Student: The target is an ANTAR domain-containing protein from Mycobacteriales: MIVVSDRLLDDTGTVTGTAGYYIDVTDTFAEHRREVIADALPEVFEDRAVIEQLKGILMYVYRISADRAFDVLRWRSQETNTKLRDLAARIVTELDTLPPGPPASRSQFDHLLLTAHERIPRHTDRHTRPA

The starting nanobody, numbered sequentially, is: QVQLVESGGGLVQPGGSLRLSCAASGFTSSFFAMGWYRQAPGKQRELVARFFEVLSPEYADSVKGRFTISGDNAKNTVYLQMNSLKPEDTAVYYCNAIFFPRGGGGGIDNYWGQGTQVTVSS

The two are predicted to dock like this:
Amino acid sequence: MIVVSDRLLDDTGTVTGTAGYYIDVTDTFAEHRREVIADALPEVFEDRAVIEQLKGILMYVYRISADRAFDVLRWRSQETNTKLRDLAARIVTELDTLPPGPPASRSQFDHLLLTAHERIPRHTDRHTRPA
Amino acid sequence: QVQLVESGGGLVQPGGSLRLSCAASGFTSSFFAMGWYRQAPGKQRELVARFFEVLSPEYADSVKGRFTISGDNAKNTVYLQMNSLKPEDTAVYYCNAIFFPRGGGGGIDNYWGQGTQVTVSS
């Protein structure tokens, strides 16, 4: 973040505050930093990816938040004295050994997948972000 | 600070029933898991049953079909219904509660009750 500022003056010339502009370079800086980290530590980047994949699956299966999904993984990792990445990778690898879900659930997800684009706000200001 | 208050232990004849309760107080969030471990003289503490906010309940093989755990997350309370009790079930039963602090470090907070004696004897 780059900040450019100047003083605010009242009618008598007394400084009453500052006014300024900021240029948010955080996205550019964060993207550059991610590229450097990914090149230097491929194992760390790959570990994060599999954990995030499994968190997403847990969120759907259990209807829980991402934080609570992570709590489940941390609890199991500690309970079994197993590294979180190794646990996540094993679970993801063995997902196809589970029986398939009910056909109705797949059909419901198909509908969500195929129609979600229709619910993206069309007049979203390119610079506006919801809180 | 979290406190666990256990109740419901006692002396019962083989084939009888008991219902254990554990209430957690002094907490700032709901529990992740609450349950019961037991320890008989000369043995290691073992899991009996565990109730989760998220997962299905967990039971030791030796109690499946005889014990039922249930919970009320709004009250941070769990109950263990113990049916068809056997002399082998004689132990001190300890309530355990697991919380994840929000905004805290990486640790898992484990809390233990003082224990309640269950004795199954003719």

Tutor: The structures and effects on binding are all computed, so treat them as informed guesses rather than measurements.

Student: Does F52I give the nanobody better affinity than it starts with?

Tutor: No, the predicted affinity is far poorer. F52, in CDR2, lies against the target's W75, and with isoleucine the model finds no convincing binding arrangement. A flat ring probably suits tryptophan better than a small branched side chain does.

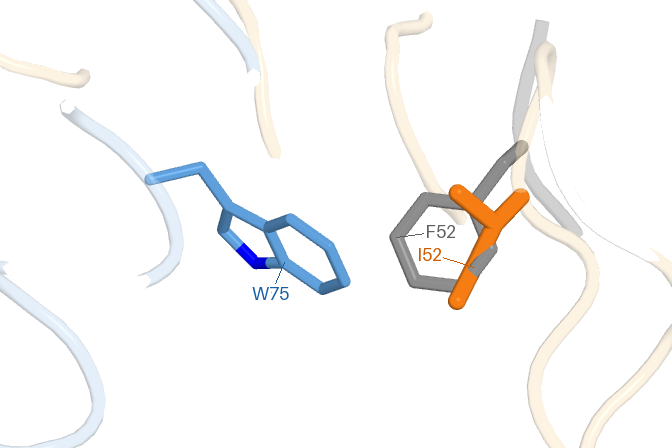
F52I beside target W75, with the old side chain gray, the new one orange and target residues blue. These views use one predicted model apiece and draw its polar contacts as dashes; the description keeps to bonds found in a majority of the models.

Student: With F32L, F100I and G105S together, would it hold on more firmly?

Tutor: No, far less firmly, the model predicts. F32 in CDR1 covers target R68, D71, V72 and W75, while F100 in CDR3 covers D71, R74 and W75. G105 only grazes target R74. The variant has no reliable placement. Losing both rings is a plausible cause, but the mutations can't be judged separately.

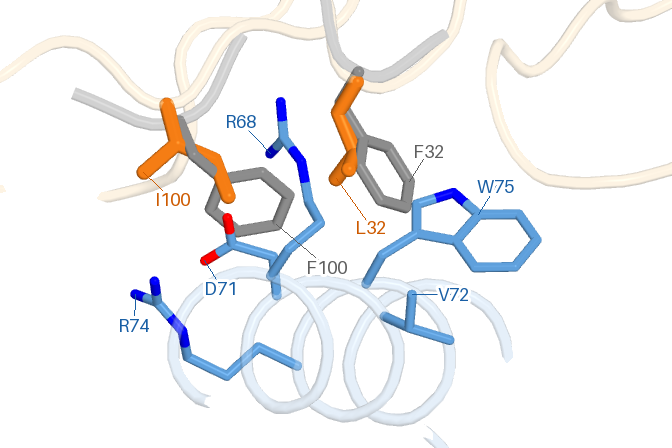
F100I and F32L overlaid on the earlier pose, with target R68, D71, V72, R74 and W75.

Student: Is the I98D variant a stronger binder or a weaker one?

Tutor: Neither; it is predicted to bind equivalently. I98, in CDR3, just brushes target W75. Aspartate rests against that residue and hydrogen-bonds to it, but sits near the negative target E79, and the binder's F32 loses touch with target R68. The gains and costs may cancel. We keep the starting sequence as the working design.

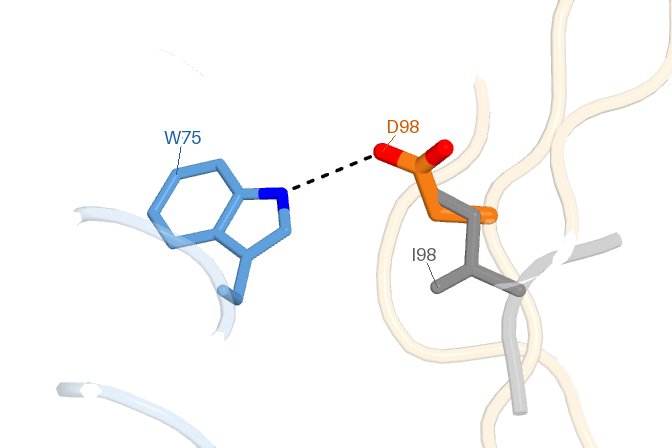
I98D next to target W75.

Student: Does R102V improve affinity?

Tutor: No, computed affinity falls sharply. R102, in CDR3, forms a salt bridge with target D71, despite lying near the positive target residues R68 and R74. Valine has neither the reach nor the charge, and the complex becomes uncertain. The bridge seems to outweigh the repulsion.

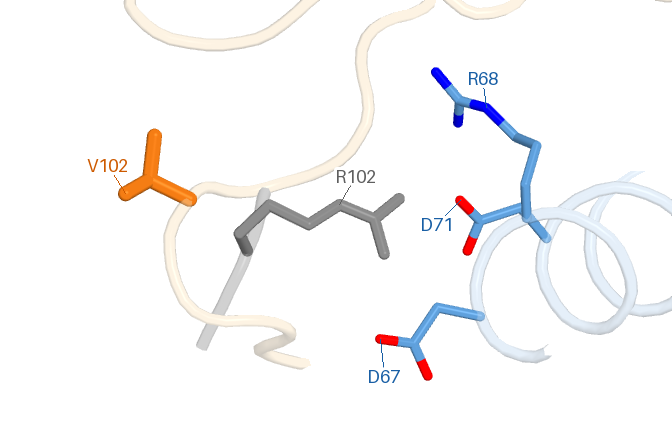
R102V superimposed on the earlier pose, near target D67, R68 and D71.

Student: Would S30A, R102Y and G106S together tighten the hold?

Tutor: No, the predicted hold is much looser, with no dependable pose. Originally, S30 in CDR1 skims target R68, and the backbone of G106 in CDR3 hydrogen-bonds to target R74. Tyrosine, like valine, cannot replace R102's salt bridge to target D71, though the other mutations may contribute too.

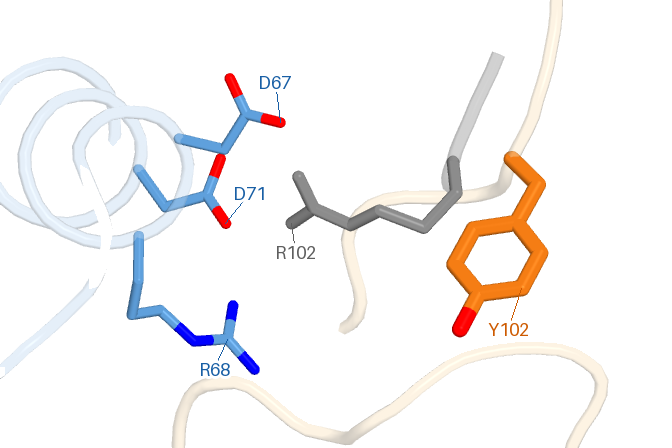
R102Y set onto the earlier pose, with target D67, R68 and D71.

Student: Which describes V54F, stronger or weaker?

Tutor: A stronger binder, by prediction. V54, in CDR2, nestles against target Y62, I64 and R68. Phenylalanine keeps those contacts and reaches V72, so the larger ring probably fills this mostly hydrophobic patch better. The binder's F100 also gains target R68 and V72, while its F32 gives up R68 and its I108 leaves Q78. V54F joins the working design.

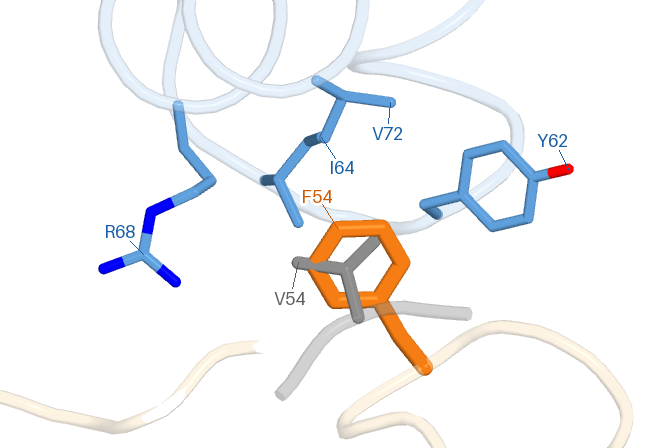
V54F among target Y62, I64, R68 and V72.

Student: Do F32Y, R50H and I98T give better affinity than the working design has?

Tutor: No, far poorer predicted affinity, and no trustworthy arrangement. F32 and I98 both touch target W75, with F32 also on V72, and these mutations make both more polar. R50, in CDR2, sits near target R76 and forms a salt bridge with E79, which a shorter, mostly neutral histidine is unlikely to sustain. Any of these could be responsible.

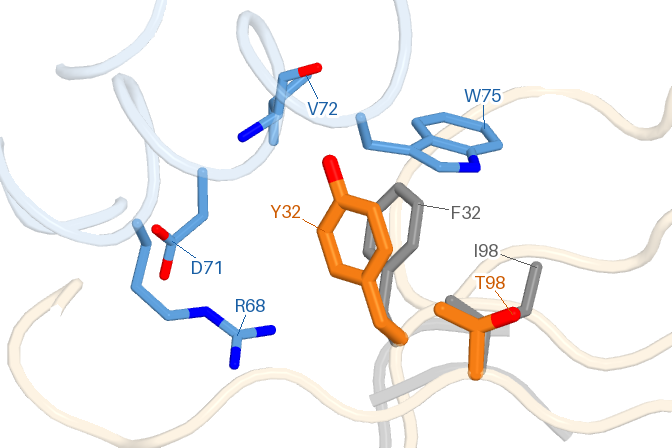
F32Y and I98T, with target R68, D71, V72 and W75.

Student: Would it grip more firmly with F32I, L55Y and G106L?

Tutor: No, much less firmly in the model, which cannot settle on a placement. The variant removes F32's ring from target V72 and W75, enlarges CDR2's L55 against target Y62, and restricts the flexible G106, whose backbone bonds to target R74. Their individual effects are unresolved.

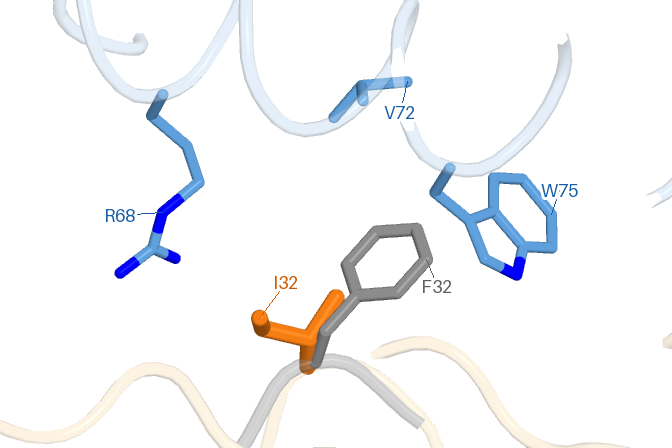
F32I overlaid on the earlier pose, beside target R68, V72 and W75.

Student: Do S30D, F31L and I98L make a stronger binder or a weaker one?

Tutor: A stronger one, as modelled. S30 has no lasting contact in the working design, whereas D30 lies against target R68 and forms a salt bridge. Position 31 stays off the target, and L98 touches target W75 as isoleucine does.

Elsewhere, the binder's E58 pairs with target R76, and its P101 and I108 settle against target D71. Its E53 loses a bridge to target R68, and its G106 loses the bond to R74. The new charge pairs may explain the gain, but no mutation earns the credit alone. All three enter the working design.

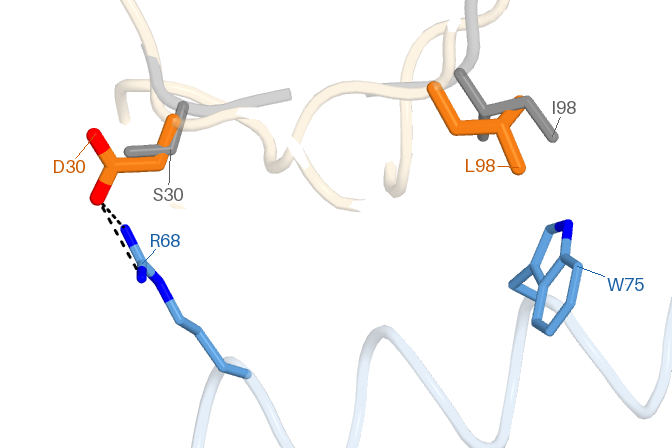
I98L and S30D, with target R68 and W75.

Student: Is affinity better with P101S, G103S and G105S?

Tutor: No, predicted affinity is about equal. In CDR3, S101 gives up proline's contact with target D71, S103 remains unengaged, and S105 newly grazes target R74. The backbone of the binder's G107 gains a hydrogen bond to target D71, perhaps compensating. These mutations aren't kept.

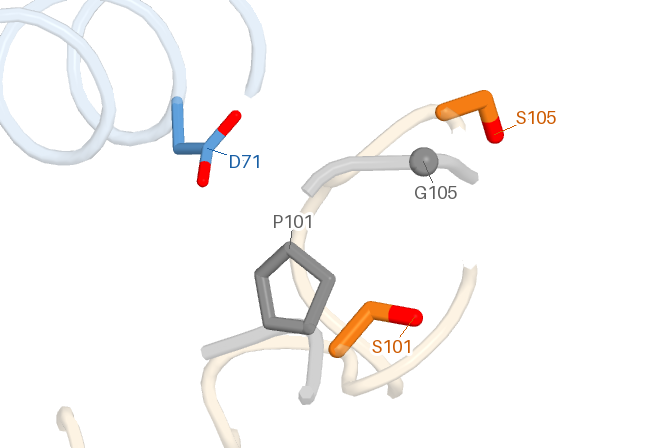
P101S and G105S near target D71.

Student: Would F100S make it hold more firmly?

Tutor: No, the computed hold is far weaker. F100 spreads across target R68, D71 and V72. Serine hydrogen-bonds to R68 and D71, and the binder's L31 and F32 pick up contacts there, but its D30 loses the bridge to R68. The new bonds apparently cannot replace the ring's broad packing.

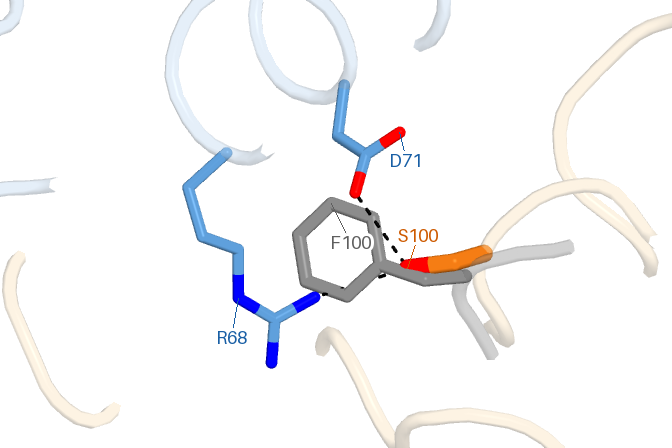
F100S with target R68 and D71, the earlier binder overlaid on the new pose.

Student: Does G105E make it stronger or weaker?

Tutor: Neither; predicted binding is equivalent. Neither glycine nor glutamate makes a persistent contact from this CDR3 position, so the added charge probably just meets solvent. G105 stays.

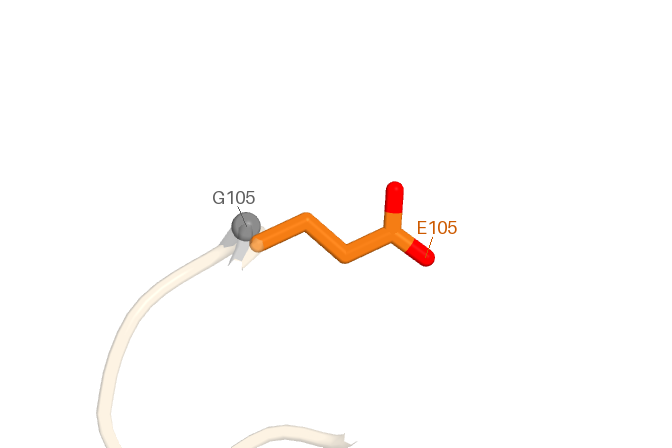
G105E, with no target residue close enough to draw.

Student: Does L55M raise affinity?

Tutor: No, it is expected to be about the same. Leucine and methionine both lean on target Y62, which suggests that either medium-sized hydrophobic side chain serves. The working design keeps leucine.

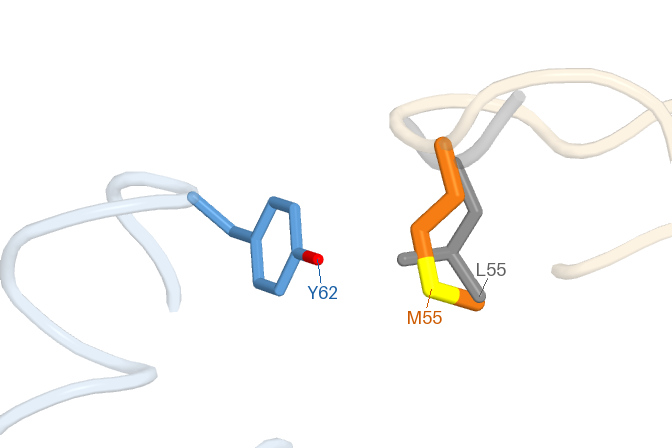
L55M against target Y62.

Student: With F32I alone, would the hold be firmer?

Tutor: No, it is predicted to be much weaker. F32 spans target V72 and W75, while isoleucine touches only W75, and the nanobody shifts. Its L31 gains a backbone bond to target R68 and its L55 reaches W75, but its D30 and E58 lose their bridges to target R68 and R76. The ring may help position the whole binder, which would fit the earlier combinations that replace it.

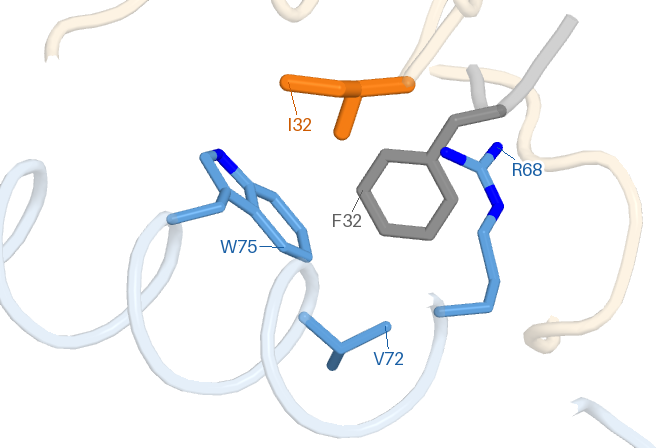
F32I with target R68, V72 and W75.

Student: And is F100N a stronger or a weaker binder?

Tutor: A far weaker one, the model suggests. Where phenylalanine covers target R68, D71 and V72, asparagine only touches and hydrogen-bonds to D71. The nanobody moves: its F32 reaches target D71, and its G106 and I108 make backbone bonds to target R74 and Q78, but the D30 and E58 bridges break. As with serine, polar contacts seem a poor exchange for the ring.

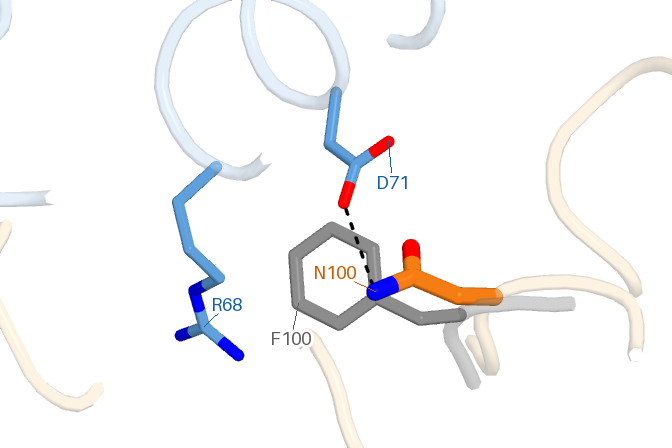
F100N with target R68 and D71, the earlier binder superimposed on the new pose.

Student: Which design comes out best overall?

Tutor: The one carrying S30D, F31L, V54F and I98L. It is predicted to bind far better than the starting nanobody, with moderate confidence in its interface. Its sequence is: QVQLVESGGGLVQPGGSLRLSCAASGFTSDLFAMGWYRQAPGKQRELVARFFEFLSPEYADSVKGRFTISGDNAKNTVYLQMNSLKPEDTAVYYCNALFFPRGGGGGIDNYWGQGTQVTVSS

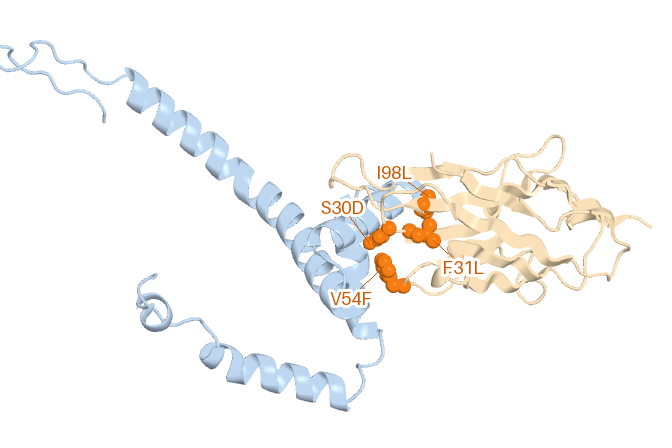
The whole final complex, target pale blue and binder pale orange, with side chains that differ from the start as orange spheres.

Student: So what does this target want from a binder?

Tutor: The predictions favor aromatic rings along the target's helical surface: binder F32 on V72 and W75, F52 on W75, and F100 across R68, D71 and V72. Binder position 54 prefers phenylalanine to valine against target Y62 and the loop residue I64, while leucine or methionine suits position 55.

Complementary charges surround that packing, with binder D30 facing target R68, E58 facing R76 and R50 facing E79, though none is tested alone. Arginine at binder position 102 is also worth keeping: replacing it is costly in the starting design, even though its bridge to target D71 isn't evident in the final model. Binder positions 98, 101, 103 and 105 look more tolerant.

Above all, the predictions argue against swapping the binder's rings at 32, 52 and 100 for smaller aliphatic or polar side chains, even when the replacement brings new hydrogen bonds.